Side-chain swaps in a nanobody designed against a Planctomycetaceae histidine kinase

The starting design was a 119-residue nanobody, modelled with all three CDR loops lying against β-strands and adjoining loops of a histidine kinase from Planctomycetaceae. The target sequence may be a single domain of that protein. All structures and binding effects described here were computed, not measured.

Target sequence: MGFFDRFKSKPAAATVSSADSVARIMVVLECDGDQVLFILLADDGTINRMGTGTEDNREQGLFIGVIDTVAFVTVRSVCSPVLDDWIGGYGDPDAAGKRCKLLVGFQTSAGAELLSQWEYGTESKGPPAEVIAVVKRAVQATEDWYAEQKALSADG

Starting nanobody: QVQLVESGGGLVQAGGSLRLSCAASGSIGGVDIMGWYRQAPGKQRELVAAIFSRENINYADSVKGRFTISRDNAKNTVYLQMNSLKPGDTAVYYCNLLYFSLAGQGDYWGQGTQVTVSS

A model of the two together, with the target as the first chain:
Amino acid sequence: MGFFDRFKSKPAAATVSSADSVARIMVVLECDGDQVLFILLADDGTINRMGTGTEDNREQGLFIGVIDTVAFVTVRSVCSPVLDDWIGGYGDPDAAGKRCKLLVGFQTSAGAELLSQWEYGTESKGPPAEVIAVVKRAVQATEDWYAEQKALSADG
Amino acid sequence: QVQLVESGGGLVQAGGSLRLSCAASGSIGGVDIMGWYRQAPGKQRELVAAIFSRENINYADSVKGRFTISRDNAKNTVYLQMNSLKPGDTAVYYCNLLYFSLAGQGDYWGQGTQVTVSS
Repeated sequence: MGFFDRFKSKPAAATVSSADSVARIMVVLECDGDQVLFILLADDGTINRMGTGTEDNREQGLFIGVIDTVAFVTVRSVCSPVLDDWIGGYGDPDAAGKRCKLLVGFQTSAGAELLSQWEYGTESKGPPAEVIAVVKRAVQATEDWYAEQKALSADG
Repeated sequence: QVQLVESGGGLVQAGGSLRLSCAASGSIGGVDIMGWYRQAPGKQRELVAAIFSRENINYADSVKGRFTISRDNAKNTVYLQMNSLKPGDTAVYYCNLLYFSLAGQGDYWGQGTQVTVSS
């Protein structure tokens, strides 16, 4: 045991920059310990959304669905090579304002998970623009679907 | 894996109160919804209360105004405060956690705790 497993070549590191290999995208935002945004999109049409990412949580229903892949492809299209520099865990020692935790996650077709995790304050330097671009695109791409789900739920 | 441990059930007279607790343990890397379901003998399991956030809480109509769900995120524990209990609240109460991550989702249940309300 042990040494024979070491004959295997090291697999190439998975990257976000190979956008066609990304199969699932997840965004999770917590502020002051409260879940304020959740988005999951996948290449099989999976679409899950909760919250708006804002302090007004009154519209925070969780909806789970399957649609065409347009939303997923749209979000995947903003995943640029620079995101590979931001895989890992990052904290702001000088955080001010509300304490937030952001996770932007990617799963490749081969099952590898690439996580960009941030702890920051809302009145301090936050995650870099290219990480925020994924979050904003995910919100935009799911907004109409989410509004429709909330409207259907309100009709009972 | 996620494990749920319930406590706080028991026997109480009608009009009384009980507080249930459910502590969750396991890996974090996604989002979850915690809640309470109940099942009386011969009946289907029904939602009692679910909490997504401090401002996004769902209650069954039969418990509104009497039951309060809350969550302590630091302890990863959900509570159900049950006031003005009625004999019709007699059931096994189950803690539930619906978990979402990149790898998929999980639907986890506690073993249940008996609540008996005597007239």

Residues are numbered sequentially along each chain, not by an antibody scheme. In CDR1, Val31 rested on target Gln35 and Phe38, Asp32 made a backbone hydrogen bond to target Gln35, and Ile33 met target Leu62. In CDR2, Phe52 also bonded to target Gln35, Arg54 lay against target Asp34, and Asn56 bonded to the backbone of target Gln60. Framework Asn73 bonded to the backbone of target Gly33. From CDR3, Phe100 covered a hydrophobic patch around target Phe38, and Leu102 lay across the strands carrying target Met26 and Gly105. Each trial changed the current lead, meaning the best design up to that point, and was compared with it.

Trial 1 combined G30F/F100Y. Gly30 had only grazed target Met26, whereas Phe100 sat on target Phe38, Leu62 and Ile64. Applied to this binder, the pair was predicted to be highly detrimental to binding. The variant could not be placed reliably on the target. A bulky ring replacing glycine or a hydroxyl entering the hydrophobic patch may have been responsible, but the two were not separated.

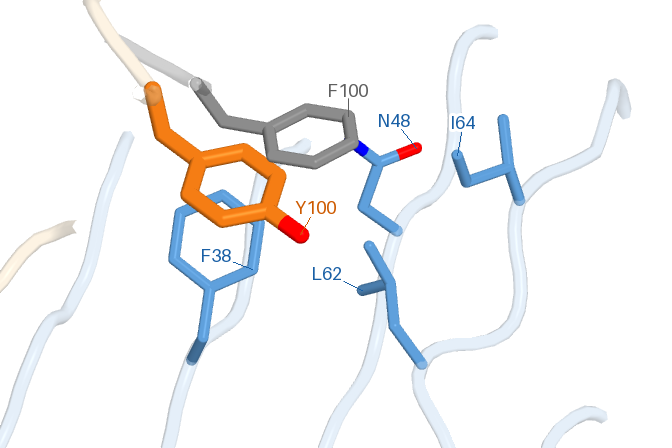
F100Y near target Phe38, Asn48, Leu62 and Ile64, with the old side chain in gray, the new one in orange and target residues in blue. Here and below, any dashes link polar atoms that lie close in one sampled model; some don't hold up in repeat predictions, and the text doesn't count them.

Trial 2 introduced D32P, at the binder aspartate that made a backbone hydrogen bond to target Gln35. After the swap, the predicted affinity was much lower, and no dependable binding mode emerged. Proline lacks an amide hydrogen and restricts the backbone, either of which could have disrupted that bond.

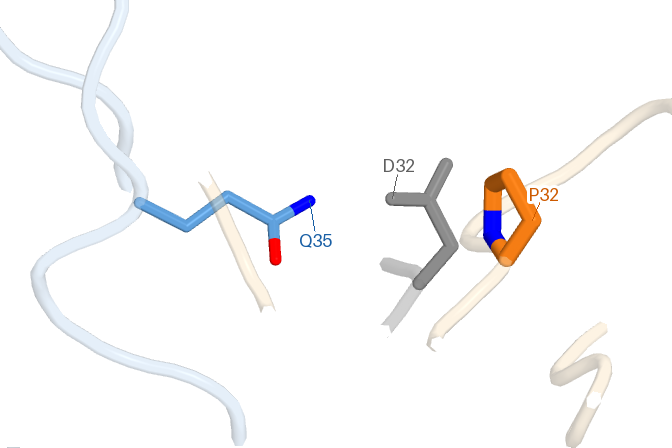
D32P beside target Gln35.

Trial 3 paired S53M/F100V. Ser53 lightly touched target Asp34, Gln35 and Asn57, and Phe100 covered the hydrophobic patch. The computed verdict was strongly detrimental, with no credible complex. Methionine may have crowded CDR2, or valine may have been too short to cover the patch.

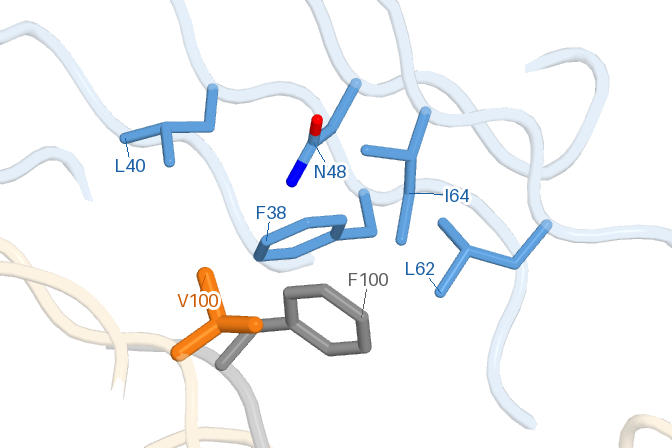
F100V among target Phe38, Leu40, Asn48, Leu62 and Ile64.

Trial 4, D32E, lengthened the acidic residue bonded to target Gln35 by one methylene. The variant was modelled as about as good a binder as the current lead and was not retained. Glu32 only brushed Gln35, and binder Val31 and Phe52 lost their packing and backbone bond to it, respectively. New contacts may have compensated: Val31 reached target Val28, Phe52 reached target Leu62, and binder Asn56 bonded to the backbone of target Gly61.

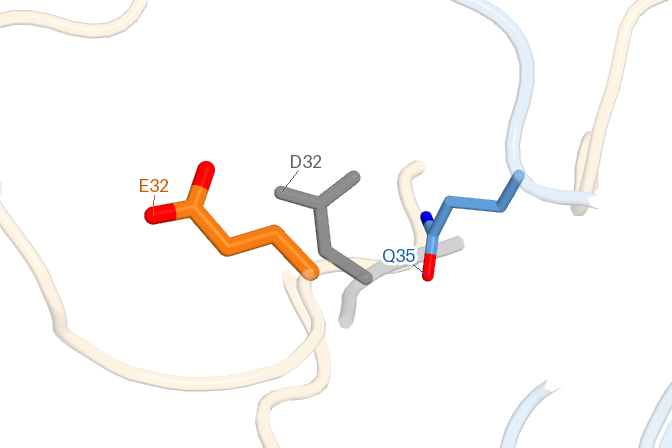
D32E beside target Gln35.

Trial 5, R54N, replaced the arginine lying against target Asp34. In silico, the swap was expected to lower affinity sharply. The nanobody's position became uncertain. With target Asp32 and Asp34 both nearby, this acidic stretch probably suited a long, positive side chain better than a short, neutral amide.

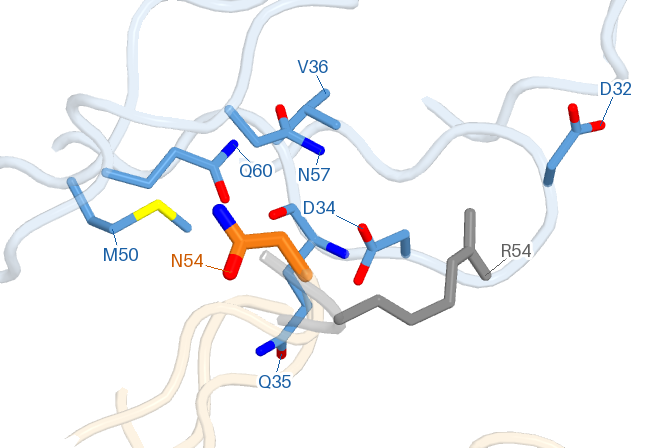
R54N laid onto the earlier design's pose, with target residues including Asp32, Asp34, Gln35 and Asn57.

Trial 6 tested L102A. Leu102 made a backbone hydrogen bond to target Arg24 and nestled among target Arg24, Ile25, Met26, Gly105, Phe106, Gln107 and Glu113. Against the current lead, predicted binding was judged far worse, and no reliable complex was found. A glycine in a strand can leave a hollow between larger neighbours, and alanine was probably too small to fill the space over Gly105.

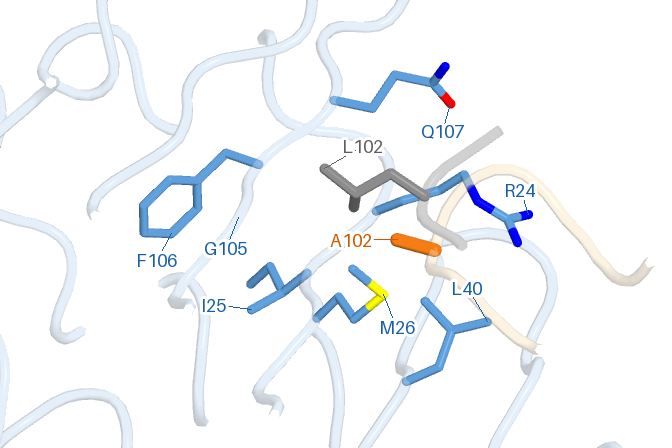
L102A laid onto the earlier design's pose, with target residues including Arg24, Met26, Gly105 and Gln107.

Trial 7 combined D32K/F52I. Both original residues made backbone hydrogen bonds to target Gln35, and Phe52 also leaned on target Met50. The pair was predicted to be beneficial for binding, and the variant became the current lead. Lys32 and Ile52 preserved those contacts, while binder Arg54 gained a hydrogen bond to the backbone of target Asp32. The charge reversal may have suited the acidic surroundings, or the smaller residue at 52 may have let CDR2 settle, but neither swap was tested alone.

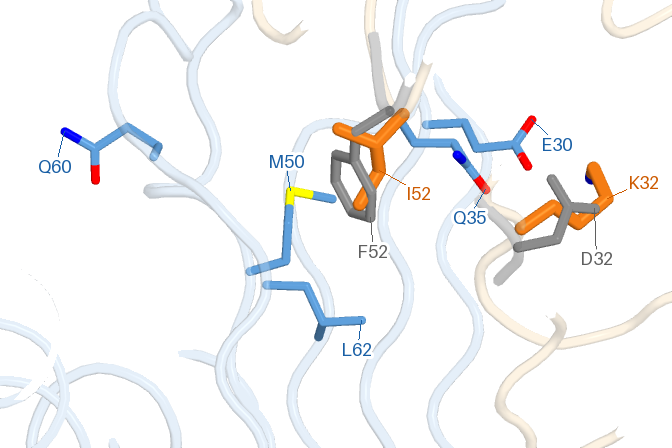
F52I and D32K with target Glu30, Gln35, Met50, Gln60 and Leu62.

Trial 8, S53T, added a methyl group to the serine skirting target Asp34, Gln35 and Asn57. The computed affinity afterwards was much lower, and the variant had no well-defined placement. The serine's light contacts did not explain so large a loss, although branching next to the backbone may have disturbed the loop between binder Ile52 and Arg54.

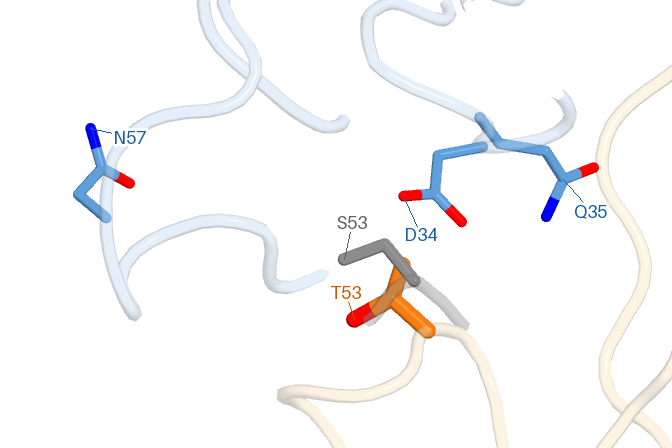
S53T near target Asp34, Gln35 and Asn57.

Trial 9, F100L, replaced the ring resting on target Phe38, Leu62 and Ile64. The predicted effect was inconsequential, and the lead was unchanged. Leu100 touched the same residues, and binder Ile33 picked up packing against target Leu62. The patch apparently did not require an aromatic partner.

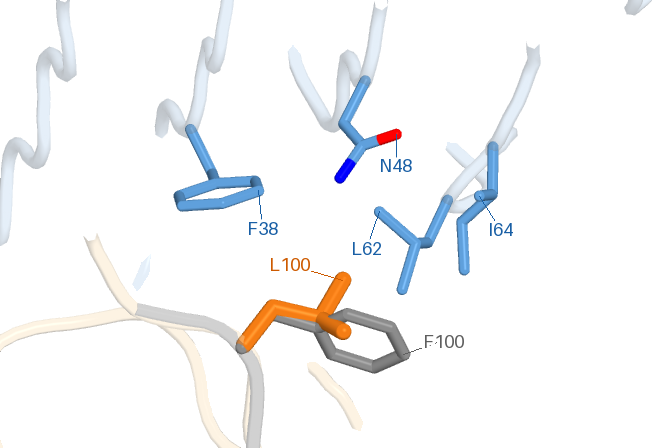
F100L near target Phe38, Asn48, Leu62 and Ile64.

Trial 10 introduced G29L/G30D. Gly29 had marginal contact with target Met26, Val28 and Leu103, and Gly30 with target Val28 and Gln35. The variant was predicted to be a far worse binder than the current lead and gave no trustworthy complex. CDR1 may have needed the backbone freedom of glycine, or the aspartate may have been poorly tolerated beside a largely nonpolar surface.

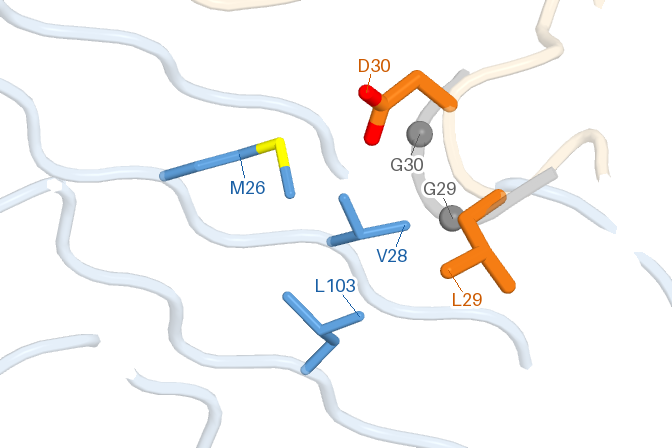
G29L/G30D laid onto the earlier design's pose, with target Met26, Val28 and Leu103.

Trial 11 tested I52Y, where isoleucine made a backbone bond to target Gln35 and contacted target Met50. In silico, the swap lowered affinity greatly. Yet Tyr52 kept both interactions and also reached target Gly61 and Leu62, so the contacts did not account for the result.

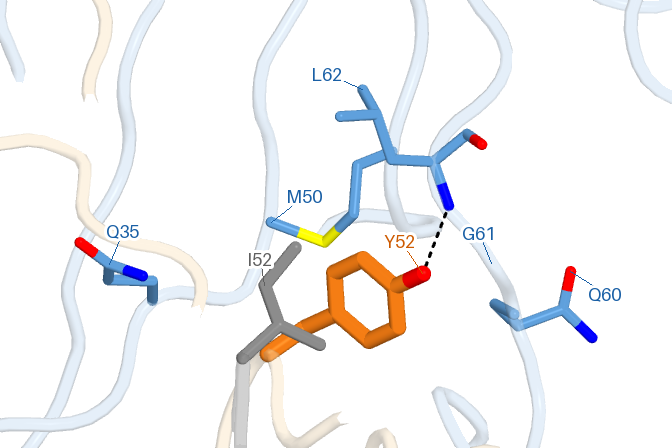
I52Y with target Gln35, Met50, Gln60, Gly61 and Leu62.

Trial 12, S53K, put a long, positive side chain where serine had brushed target Asp34, Gln35 and Asn57. Its modelled binding was judged far worse than that of the current lead, and its placement was unresolved. Any attraction to Asp34 was presumably outweighed by the difficulty of accommodating lysine.

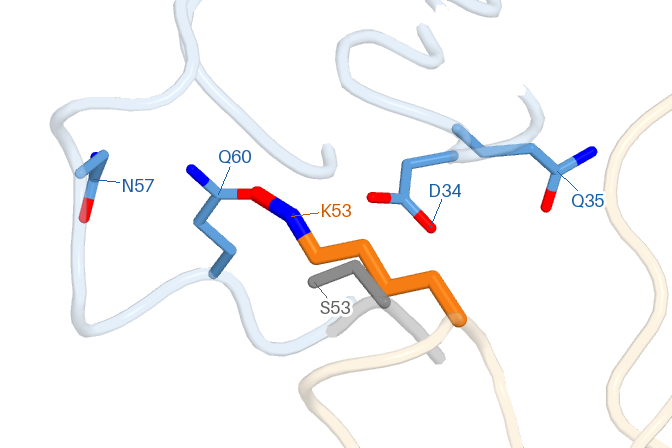
S53K near target Asp34, Gln35, Asn57 and Gln60.

Trial 13, F100I, again replaced the ring on target Phe38, Leu62 and Ile64. Applied to this binder, it was predicted to be beneficial and was carried forward alongside D32K/F52I. Ile100 packed against Phe38 and Ile64 but not Leu62, and binder Leu102 lost its contact with target Ile25. The gain was therefore not explained by added contacts. Because leucine had been neutral, the particular shape of isoleucine may have fitted the patch or steadied CDR3.

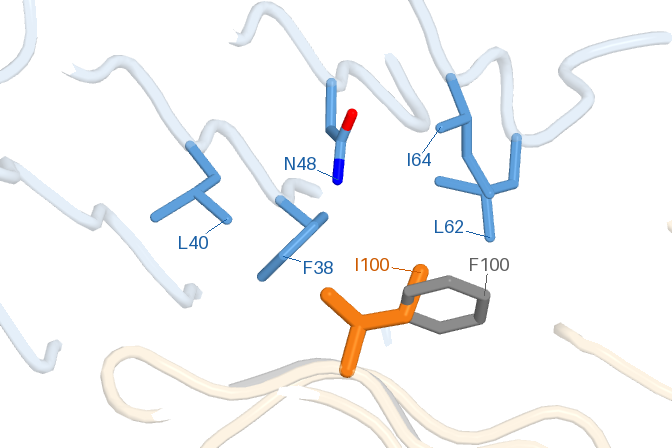
F100I among target Phe38, Leu40, Asn48, Leu62 and Ile64.

Trial 14 repeated I52Y on the new lead, in which Ile52 still engaged target Gln35 and Met50. After the swap, predicted affinity was about the same, and isoleucine stayed. Tyr52 again added target Gly61 and Leu62 to its contacts. This time binder Val31 also reached target Met50, and binder Asn56 bonded to the backbone of target Gly61. The background differed from trial 11 only at position 100, suggesting that tolerance of tyrosine depended on that residue, perhaps because Tyr52 and Phe100 both approached target Leu62.

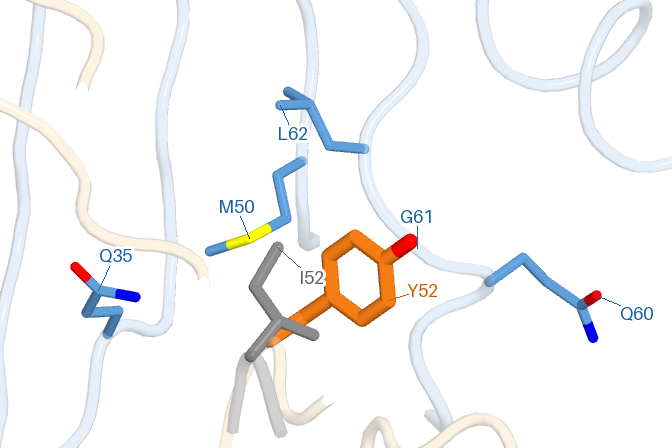
I52Y near target Gln35, Met50, Gln60, Gly61 and Leu62.

Trial 15, V31L, enlarged a residue that by then packed only against target Phe38. The computed verdict was beneficial, and the swap joined the current lead. Leu31 kept Phe38 and extended to target Gln35 and Leu62. Its longer reach probably filled space between the hydrogen-bonded strand and the hydrophobic patch.

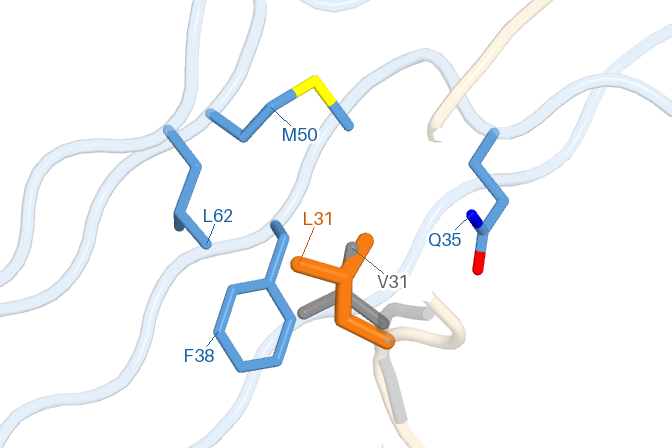
V31L with target Gln35, Phe38, Met50 and Leu62.

Trial 16 combined G30D/S53N. Gly30 grazed target Met26, Val28 and Gln35, and Ser53 grazed target Asp34 and Gln35. The variant was modelled as a much worse binder than the current lead. Asp30 packed against Met26 and made a backbone bond to Gln35, while Asn53 bonded to the Gln35 backbone. However, binder Leu31 lost its packing on Gln35, and binder Ile52 and Arg54 lost their backbone bonds to target Gln35 and Asp34, respectively. The new interactions seemed to displace more valuable ones, though neither swap could be singled out.

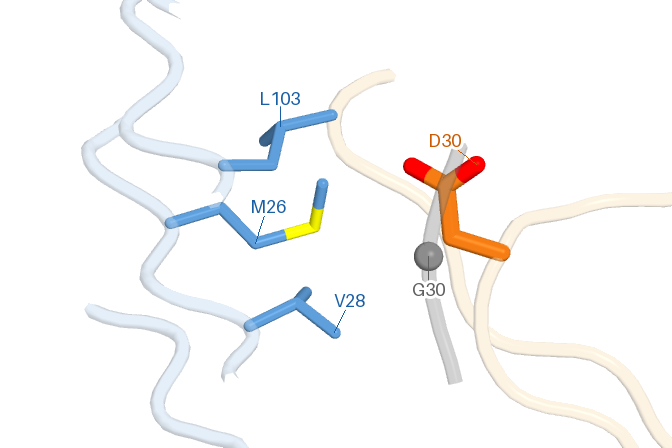
G30D near target Met26, Val28 and Leu103.

Trial 17 tested L102M. The leucine lay among target Arg24, Met26, Gly105, Phe106, Gln107 and Glu113, with a backbone bond to Arg24. In silico, the swap left affinity essentially unaltered, and it was not adopted. Met102 retained the packing without the hydrogen bond. Together with the alanine result, this suggested that filling the site mattered more than that bond.

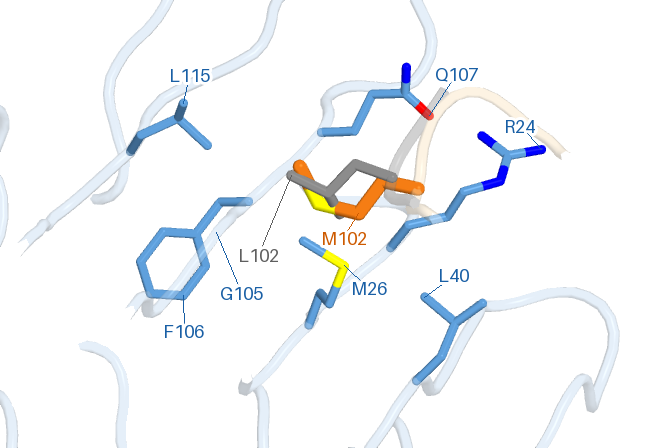
L102M with target residues including Arg24, Met26, Gly105, Phe106 and Gln107.

Trial 18, S53I, replaced the serine lightly touching target Asp34 and Gln35. Compared with the current lead, its predicted binding was judged worse. Ile53 packed against both residues, but binder Arg54 lost its hydrogen bond to the backbone of target Asp32 and its backbone bond to target Asp34. Added bulk at 53 probably shifted the neighbouring arginine, although size alone did not explain why threonine had fared worse still in an earlier lead.

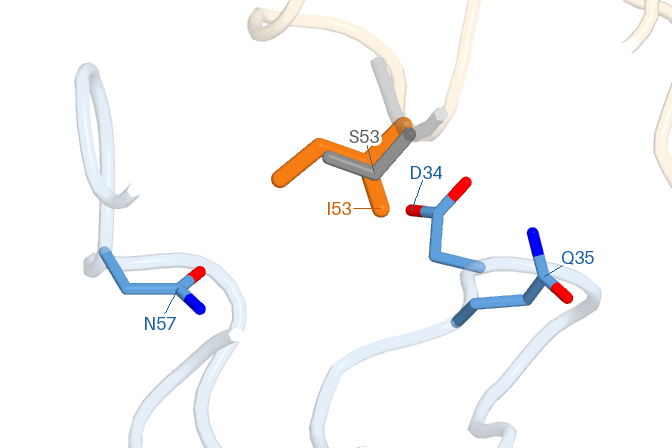
S53I near target Asp34, Gln35 and Asn57.

The best design overall came from trial 15. It carried V31L/D32K/F52I/F100I and was predicted to bind far better than the starting nanobody, with a confidently modelled interface.

Final nanobody: QVQLVESGGGLVQAGGSLRLSCAASGSIGGLKIMGWYRQAPGKQRELVAAIISRENINYADSVKGRFTISRDNAKNTVYLQMNSLKPGDTAVYYCNLLYISLAGQGDYWGQGTQVTVSS

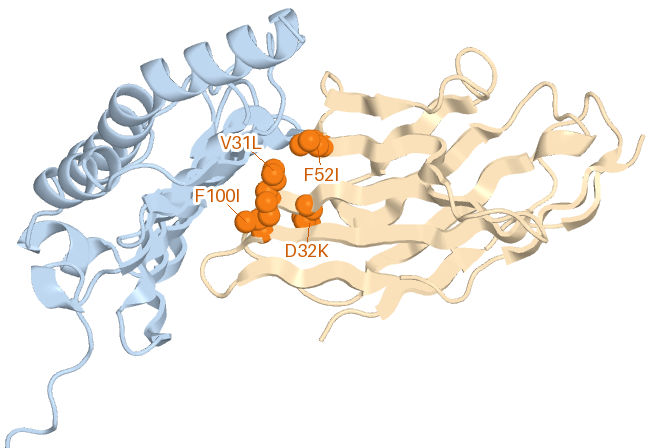
The whole final complex, with the target in pale blue, the binder in pale orange and the side chains that differ from the start as orange spheres.

For this target, the predictions favored medium-sized hydrophobic side chains over the strands. Binder Leu31 and Ile100 converged on target Phe38, with leucine preferred to valine at 31 and isoleucine to phenylalanine at 100. Position 102 needed enough bulk to cover the site around target Met26 and Gly105, which leucine or methionine supplied and alanine did not.

They also favored an intact polar network along target Asp32 to Gln35. Binder Lys32 and Ile52, beneficial as a pair, made backbone bonds to Gln35, with Ile52 also covering target Met50. Binder Arg54 bonded to target Asp32 and Asp34 and formed a salt bridge with the latter. Around this network, binder Asn73 engaged target Gly33, binder Asn56 bonded to target Gln60, and binder Glu55 rested on target Asn57 and Arg58.

The predictions argued against proline at binder position 32, asparagine at 54, and tyrosine at 52 alongside Phe100. They favored keeping the small Ser53, since every variant that replaced it fared worse despite its light contact with the target. The same held more tentatively for binder Gly29 and Gly30, which were changed only in paired swaps.